The starting design is a 113-residue nanobody that lays its three CDRs and part of its framework against an NYN domain-containing protein from Tumebacillus, covering a helical surface, a nearby strand and a loop.

Target sequence: MPRRVIHFQKGRSHEELWNALRDQFQQEYRLVSIDRKGIDSKPQEDAETVVHILEELQWPDAVLIAHGEDCRFARDLAMLAPQRVSALFLVDAPDDVTVQSTRHPFLHVTTADSGRQDPFVLENSALLPEVFHAFCTLRLRG

Starting nanobody: DVQLQASGGGSVQAGGSLRLSCVASQNVLDFDAMGWYRQVPGSQRERVALILFVVIEYAGSVEGRFTISRDNAKNSIYLQMNNLKPEDSAVYYCRADRYESYWGQGTQVTVSS

In silico complex, binder last:
């Protein structure tokens, strides 16, 4: 029973990073990347598009992975279609993106790529698939 | 409220070893990340070692010499510091993260030539 994962990306910017889930954790994940470029609509319309994609995949829900600006899109989806989101894995989210009110399991990861001055949580972004796997194993049921 | 107590600092000659301990007031598995940081007067704190769930990351300057570990039964993390150098002299702090960051009080490490 592979865990269903949706990765939001803009122009394939992190595709190779997250494809490593298949290489490192064979058969534990079914990963689909959705290119958010060209989805420039109201949050409700964006959520309906993702729900349609989930229906085509025959997925009741998925864990969401997002980076940077796309974290806002993932939060909005969790607010508008909460039953379709099982968890949120947010990398370098803007400070105003908060997801605690959605009541989903979540992790915020800050990396060296954020440019923030406080000590970084993770300096090597290539480790993100390993961190994601640990999050799923230790915080999510299955 | 989360409390972290760091200990194990001291004075040692170059080439020596020390082991730092950090005891948390709650189960260390409740945190997403724990780690060790150090600070020299007049500088910002720098990360020395991090455990993010089970992923471990070290600063380049200590890799191969320092080892971070976790003992869940004692609600503790440790930093084993081997082959110490004078530039390792600093106040060492432990940190734990779960939605917010929590810091322990520092413990002084002094390495003499």
């Amino acid at each position: 029973m592979p865990r269903r994962v949706i990765h939001f990306q803009k122009g394939r910017s992190h595709e190779e990073l997250w494809n490593a889930l298949r290489d490192q954790f064979q058969q534990e994940y079914r990963l689909v990347s959705i290119d958010r470029k060209g989805i420039d609509s109201k949050p409700q319309e964006d959520a309906e598009t993702v729900v349609h994609i989930l229906e085509e995949l025959q997925w009741p829900d998925a864990v969401l992975i997002a980076h940077g600006e796309d974290c806002r899109f993932a939060r909005d989806l969790a607010m508008l279609a909460p039953q379709r989101v099982s968890a949120l894995f947010l990398v370098d989210a803007p400070d105003d993106v908060t997801v605690q009110s959605t009541r989903h399991p979540f992790l915020h990861v800050t990396t060296a790529d954020s440019g923030r001055q406080d000590p970084f949580v993770l300096e090597n972004s290539a480790l993100l698939p390993e961190v994601f796997h640990a999050f799923c194993t230790l915080r999510l049921r299955g | 409220d989360v409390q972290l107590q760091a200990s194990g600092g001291g004075s040692v000659q170059a080439g020596g070893s020390l082991r730092l301990s950090c005891v948390a007031s709650q189960n260390v598995l409740d945190f997403d990340a724990m780690g060790w940081y150090r600070q020299v007067p007049g500088s910002q704190r720098e990360r020395v070692a991090l455990i993010l769930f089970v992923v471990i990351e070290y600063a380049g300057s200590v890799e191969g010499r320092f080892t971070i570990s976790r003992d869940n039964a004692k609600n503790s993390i440790y930093l084993q510091m081997n082959n110490l150098k004078p530039e390792d002299s600093a106040v060492y702090y432990c940190r734990a993260d779960r939605y917010e960051s929590y810091w322990g009080q520092g413990t002084q490490v002094t390495v003499s030539s």

Numbering runs sequentially along each chain and follows no antibody scheme. All structures and binding effects here are model predictions, and experiments might show otherwise.

In CDR1, binder Asp32 forms a salt bridge with target Arg139, which also hydrogen-bonds to the binder backbone at Leu29 and Phe31. In CDR2, Phe53 sits in a largely hydrophobic patch, with Leu52 and Val55 alongside. Binder Tyr37, Arg47 and Glu57 hold the target loop from Pro119 to Asn124, while CDR3 contributes Arg98 and Tyr99. Each round mutates the baseline, meaning the best binder so far.

Round 1 pairs p.Asp32Asn with p.Arg98Met. Besides its salt bridge, Asp32 rests on target Leu107, while Arg98 lies against target Arg139 despite their like charges. The prediction marks the pair as strongly affinity-reducing, and the starting design stays. The variant cannot be placed reliably on the target. Losing the salt bridge is a plausible cause, but the two mutations cannot be separated.

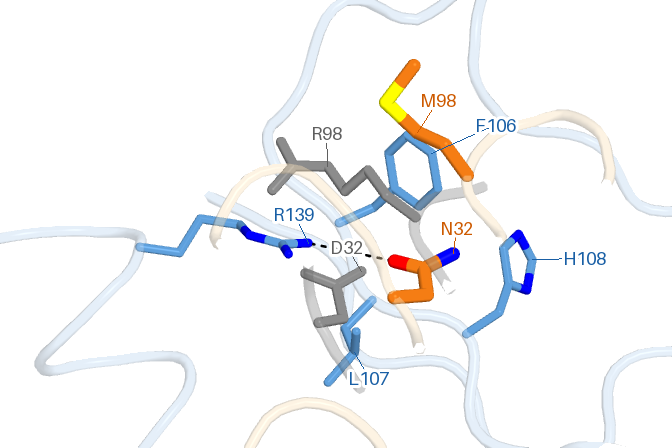
Mutations p.Asp32Asn and p.Arg98Met, with old side chains in gray, new ones in orange, and target Phe106, Leu107, His108 and Arg139 in blue. These views use one predicted model apiece and draw its polar contacts as dashes; the discussion ignores those that don't recur across predictions.

Round 2 tries p.Ala33Met in CDR1, where alanine makes no consistent contact with the target. Were the binder to take it on, the predicted result would be a large improvement in binding, so it enters the baseline. Met33 reaches target Val121, and its long, flexible side chain probably fills space that alanine leaves empty. The neighbours adjust too. Binder Tyr37 gains a hydrogen bond to the backbone of target Phe120, and binder Arg47 settles against that residue while losing its hydrogen bond to the Val121 backbone. Binder Glu57 takes over from Val55 in touching target Leu127.

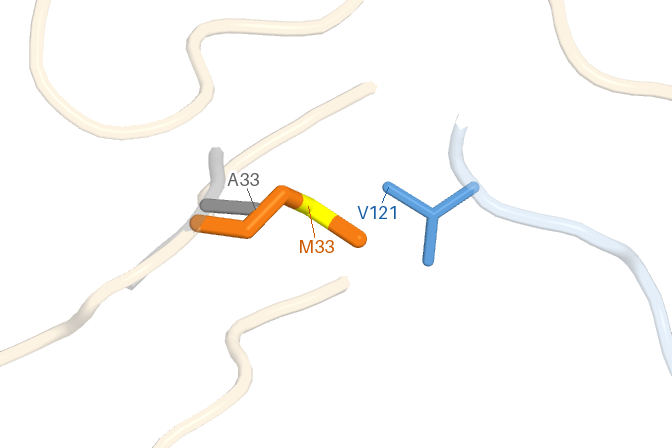
The p.Ala33Met site beside target Val121.

Round 3 makes p.Arg98Gly, removing the CDR3 side chain whose positive charge lies near target Arg139. By prediction, this may render the binder less potent at binding than the baseline, and it is dropped. Gly98 has no lasting contact, and binder Tyr99 shifts from target Phe106 to Gln100. Any relief from charge repulsion seems outweighed, perhaps because glycine loosens the loop.

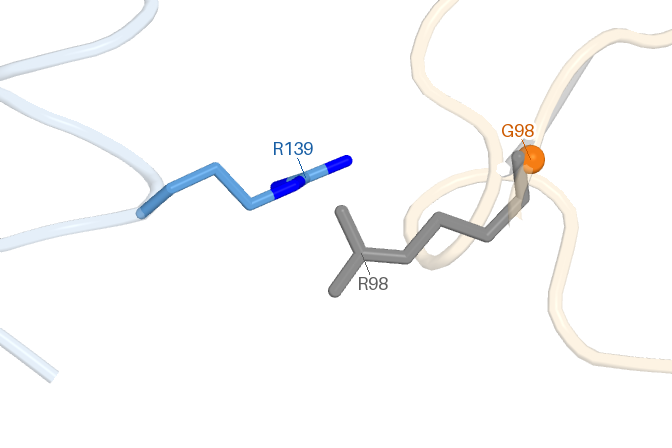
The p.Arg98Gly site with target Arg139.

Round 4 turns to p.Tyr99Ile, replacing the ring that lies against target Phe106. If it is applied, binding is expected to go down, so tyrosine stays. Ile99 touches target Gln100 instead, and binder Arg47 loses its contact with target Phe120. A branched aliphatic group is probably a poor substitute for a flat ring against phenylalanine.

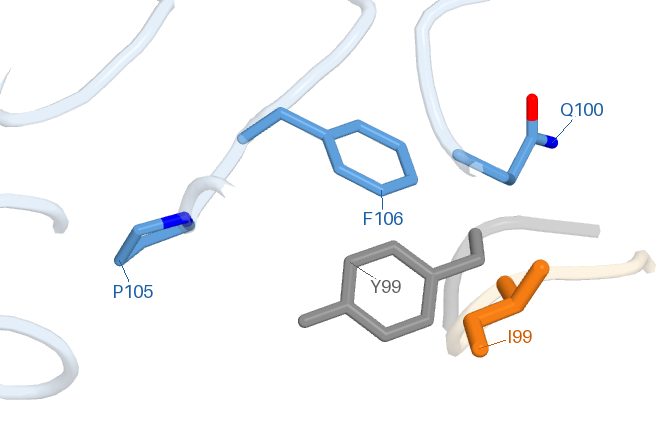
Mutation p.Tyr99Ile near target Gln100, Pro105 and Phe106.

Round 5 tests p.Asp97Asn at a CDR3 position that only grazes target Val121. Introduced into the baseline, it produces a loss in predicted binding and is set aside. Asn97 grazes the same valine, so the contacts do not explain the result. With shape nearly conserved, the negative charge may be what matters, possibly by balancing binder Arg95 and Arg98.

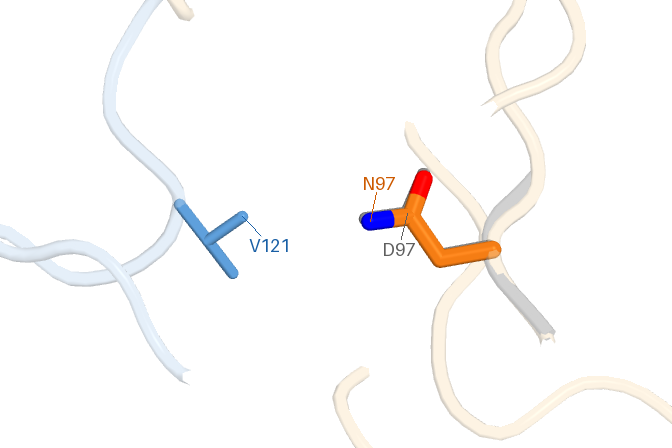
Mutation p.Asp97Asn with target Val121.

Round 6 combines p.Val54Thr and p.Tyr99His. Val54 in CDR2 sits at the fringe of target Ala134 and Leu138, and Tyr99 leans on target Phe106. The pair is computed to be affinity-enhancing, and both are carried forward. Thr54 remains just as peripheral, while His99 keeps the Phe106 contact that isoleucine lost, consistent with a preference for a ring. Threonine may suit a partly exposed edge, but the contacts are unchanged and neither mutation can claim the gain alone.

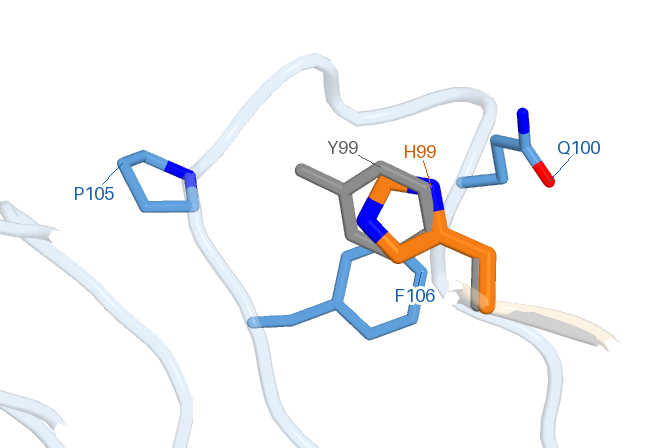
Mutation p.Tyr99His alongside target Gln100, Pro105 and Phe106.

Round 7 brings p.Met33Ala together with p.Phe53Tyr. Met33 covers target Val121, and Phe53 nestles among target Leu107, Ala134, Phe135, Leu138 and Arg139. Were the binder to adopt both, the modelled result would be a loss of binding, so neither is kept. Tyr53 retains the same partners, Ala33 touches target Phe120 in place of Val121, and binder Arg98 comes against target Arg139. Given round 2, removing methionine could account for the loss, which leaves the effect of the added hydroxyl unresolved.

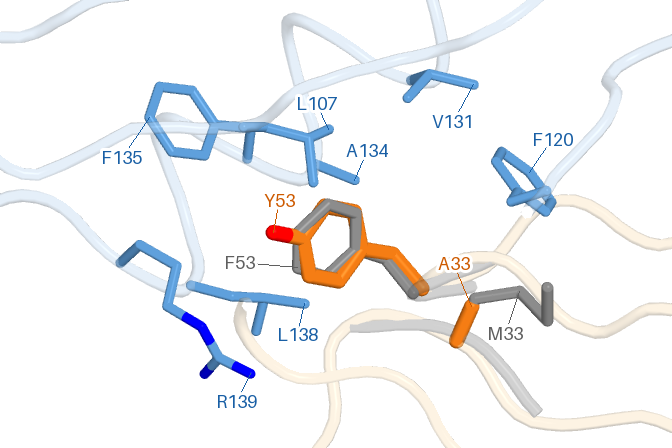
Mutations p.Phe53Tyr and p.Met33Ala among target Leu107, Phe120, Ala134, Phe135, Leu138 and Arg139.

Round 8 couples p.Leu52Pro with p.Arg98Ile. Leu52 contacts target Val131, and Arg98 is close to target Arg139. The model suggests that these may leave the binder far less potent at binding, and the baseline stands. No dependable binding orientation emerges. Proline could distort the backbone just before Phe53, although position 98 has already proved sensitive and may share the blame.

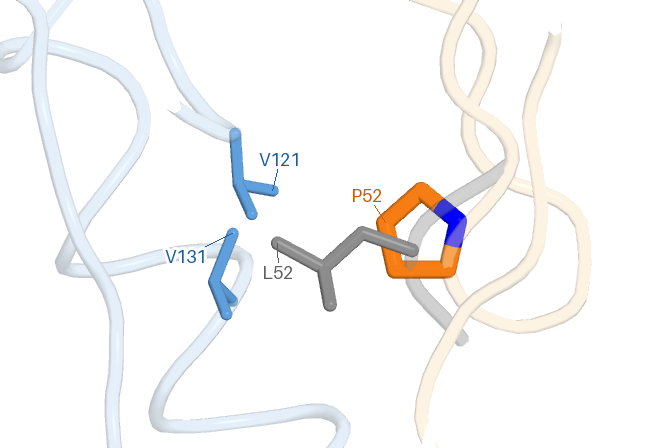
Mutation p.Leu52Pro, with the variant laid onto the earlier design's pose, near target Val121 and Val131.

Round 9 introduces p.Phe53Ile and p.Arg95Lys. Phe53 occupies the hydrophobic patch, and Arg95 in CDR3 hydrogen-bonds to the backbone of target Pro119. If both are applied, predicted binding falls steeply, and they are discarded. The modelled complex is too uncertain to read contacts from. Isoleucine may be too short and branched to span the patch, and lysine may miss arginine's hydrogen-bond geometry; either or both could be responsible.

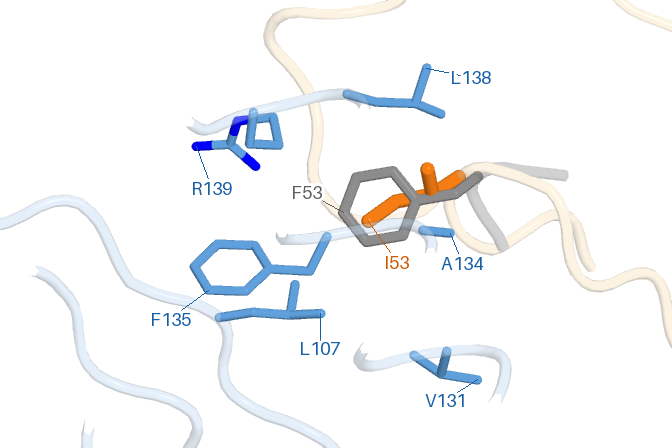
Mutation p.Phe53Ile with target Leu107, Val131, Ala134, Phe135, Leu138 and Arg139.

Round 10 makes p.Asp32Pro alone, at the aspartate that touches target Leu107 and pairs with target Arg139. Placed in the baseline, it produces a large loss in computed binding, so Asp32 stays. The nanobody has no trustworthy placement. Proline removes the charge and also constrains the backbone, either of which could undo the hold of CDR1 on Arg139.

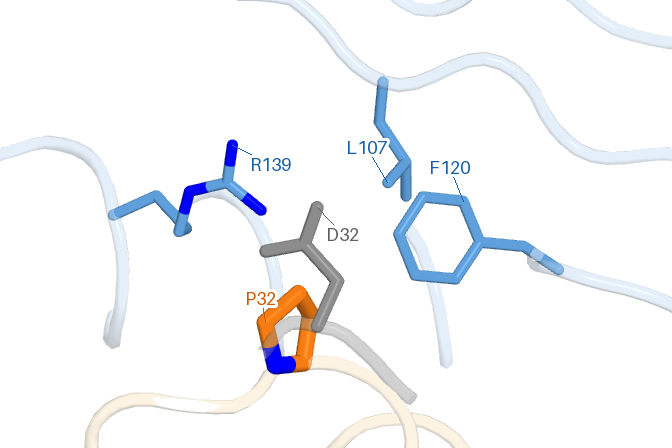
The p.Asp32Pro site with target Leu107, Phe120 and Arg139.

Round 11 shortens a CDR2 side chain with p.Glu57Asp. Glu57 lies along target Leu122, Glu123 and Leu127, and hydrogen-bonds to the backbone of Glu123 and Asn124. The prediction classes this as affinity-reducing, and glutamate is retained. Asp57 keeps both leucines and the bond to Glu123, but no longer packs against Glu123 or bonds to Asn124. Since the charge is the same, reach is the likely issue.

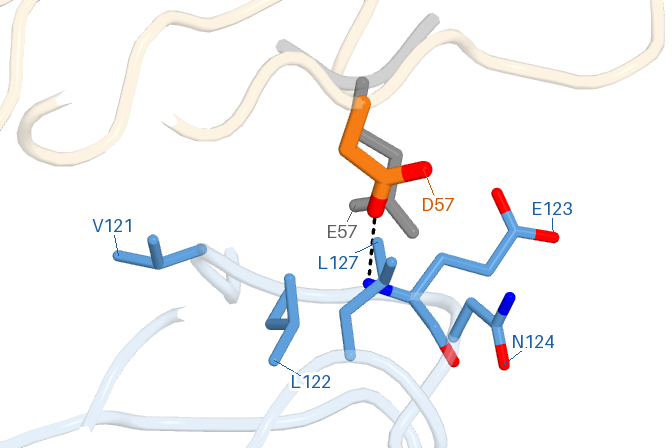
Mutation p.Glu57Asp beside target Val121, Leu122, Glu123, Asn124 and Leu127.

Round 12 tries p.Asp97Ser, at the aspartate that brushes target Val121. Were the binder to take this on, the expected result would be weaker binding, and it is left out. Ser97 has no persistent target contact, and binder Arg98 moves against target Arg139. As with asparagine, losing the carboxylate may alter how CDR3 is held.

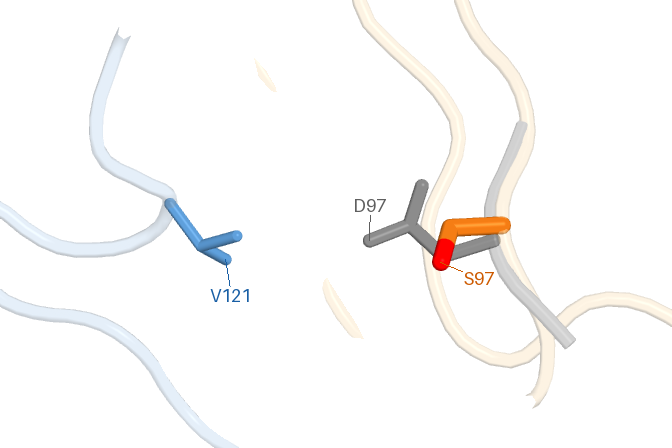
Mutation p.Asp97Ser with target Val121.

Round 13 reverses the charge at the same lightly contacting position with p.Asp97Lys. In the model, this may make the binder less potent at binding than the baseline, which is unchanged. Lys97 just reaches target His108, and binder Arg95 loses its hydrogen bond to target Pro119. Amide, hydroxyl and amine all fall short of the acid, suggesting that its charge helps organize the loop.

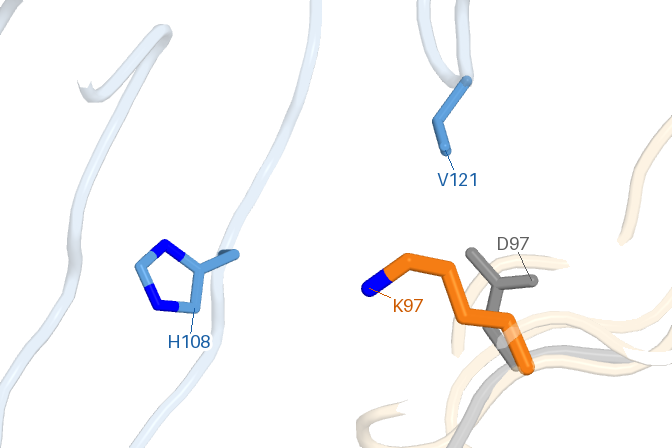
Mutation p.Asp97Lys near target His108 and Val121.

Round 14 makes p.Leu50Ile in CDR2, where leucine rests against target Val121. If it is applied, binding is predicted to go up, and it joins the baseline. Ile50 has the same partner, so no new contact explains the gain. Branching closer to the backbone may fit the valine more snugly or steady the binder's own strand.

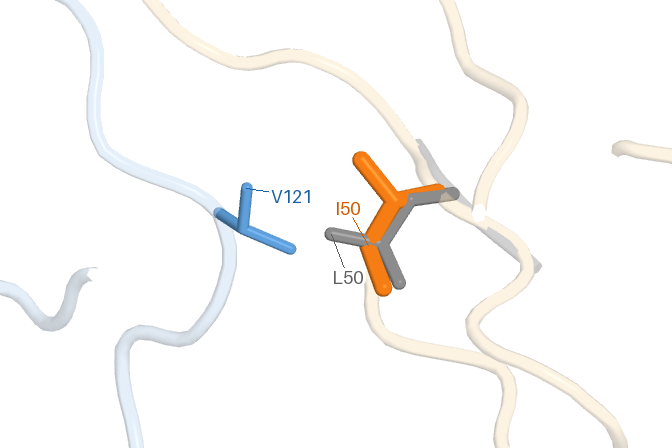
The p.Leu50Ile site beside target Val121.

Round 15 pairs p.Asp30Tyr with p.Phe53Met. Asp30 in CDR1 makes only glancing contact with target Arg139, while Phe53 fills the patch beside it. Introduced together, they produce no net change in predicted binding and are not adopted. Tyr30 makes a backbone hydrogen bond to Arg139, Met53 keeps all of phenylalanine's partners, and binder Leu52 adds contacts with target Val109 and Val121. Flexible methionine can apparently cover the patch, though one mutation could be offsetting the other.

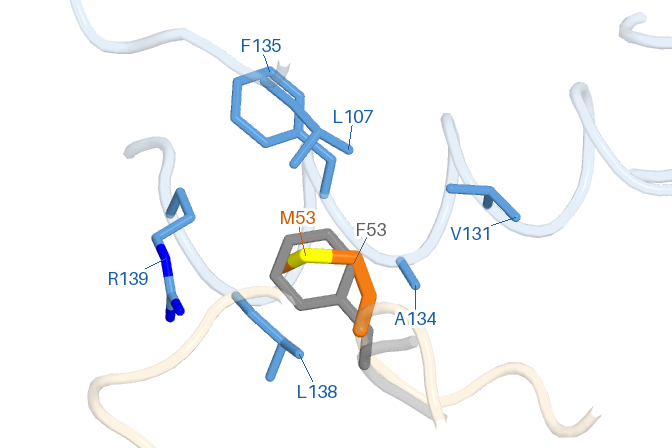
Mutation p.Phe53Met among target Leu107, Val131, Ala134, Phe135, Leu138 and Arg139.

Round 16 tests p.Asp32Lys, replacing the acid that sits on target Leu107 and bridges to target Arg139. It is computed to be strongly affinity-reducing and is rejected. No convincing complex is found. Lysine would put a positive charge beside the arginine, and since every variant lacking Asp32 fares similarly, the salt bridge looks like an anchor.

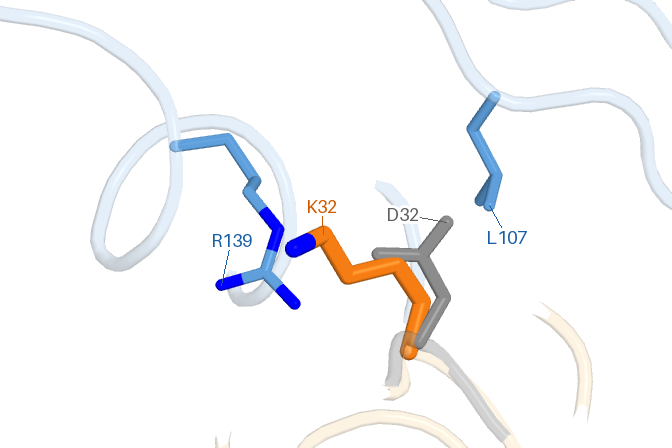
Mutation p.Asp32Lys, with the variant superposed on the earlier design's pose, beside target Leu107 and Arg139.

Round 17 enlarges a CDR2 residue with p.Val55Leu, where valine touches target Glu130 and Val131. The prediction is that this may leave the binder about equally potent at binding, so valine stays. Leu55 moves to target Leu127, which binder Glu57 gives up, while binder Phe53 picks up target Val131. The packing seems to be redistributed without net benefit.

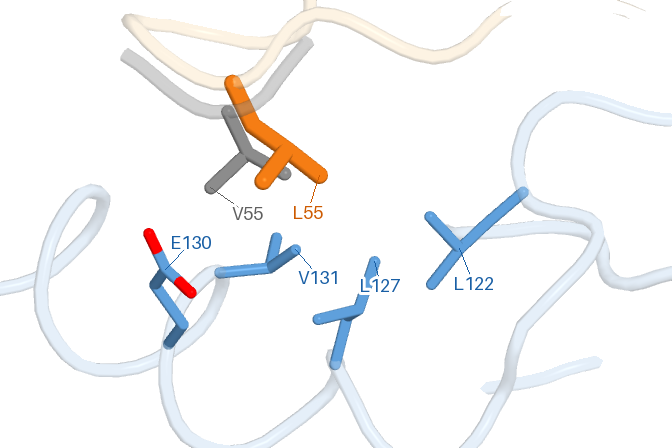
Mutation p.Val55Leu near target Leu122, Leu127, Glu130 and Val131.

Round 18 makes p.Arg95Phe, at the arginine that hydrogen-bonds to the backbone of target Pro119. If it is applied, modelled binding goes down, and arginine is kept. Phe95 finds no stable partner, binder Trp103 loses its contact with Pro119, and binder Arg98 comes against target Arg139. A phenyl ring cannot donate the hydrogen bond, which probably loosens this end of the interface.

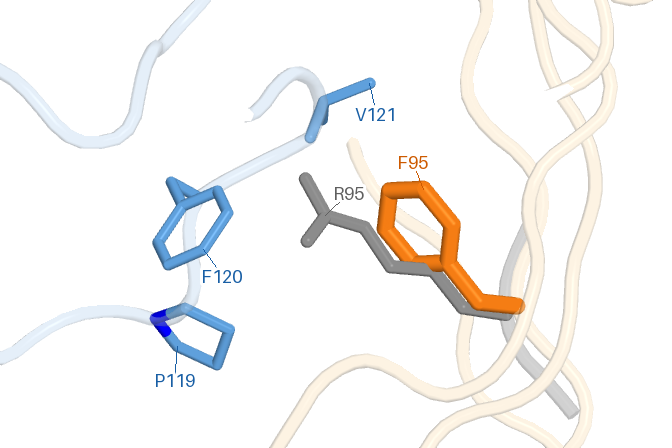
Mutation p.Arg95Phe beside target Pro119, Phe120 and Val121.

The best design overall carries p.Ala33Met, p.Leu50Ile, p.Val54Thr and p.Tyr99His. It is predicted to bind far better than the start, and its interface is modelled with confidence.

Final nanobody: DVQLQASGGGSVQAGGSLRLSCVASQNVLDFDMMGWYRQVPGSQRERVAIILFTVIEYAGSVEGRFTISRDNAKNSIYLQMNNLKPEDSAVYYCRADRHESYWGQGTQVTVSS

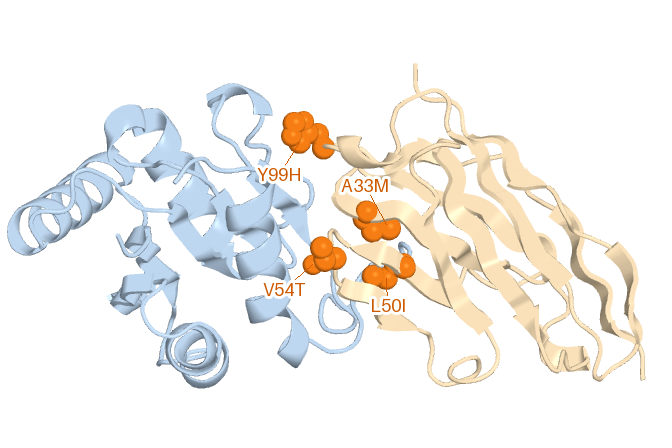
The whole final complex, with the target in pale blue, the binder in pale orange and the side chains that differ from the start as orange spheres.

Against this target, the predictions favor an aspartate at binder position 32 to pair with target Arg139, and a large hydrophobic residue at 53 to span target Leu107, Ala134, Phe135 and Leu138. Phenylalanine serves there, and methionine may too. Beside it, binder Leu52 and Val55 supply aliphatic cover for target Val131.

Along the target loop, they favor nonpolar packing around Val121, from methionine at binder position 33 and isoleucine at 50. The loop's backbone takes hydrogen bonds from binder Tyr37, Arg95 and Glu57, the last needing glutamate's full length, while binder Arg47 pairs with target Glu123. In CDR3, they favor a ring at 99 against target Phe106 and an aspartate at 97, even though that acid hardly meets the target.

The changes to avoid are removing either aspartate's charge, shortening Met33 or Glu57, and putting phenylalanine at 95 or glycine at 98. Proline at 52 and isoleucine at 53 are suspect as well, though each appears only alongside a second mutation.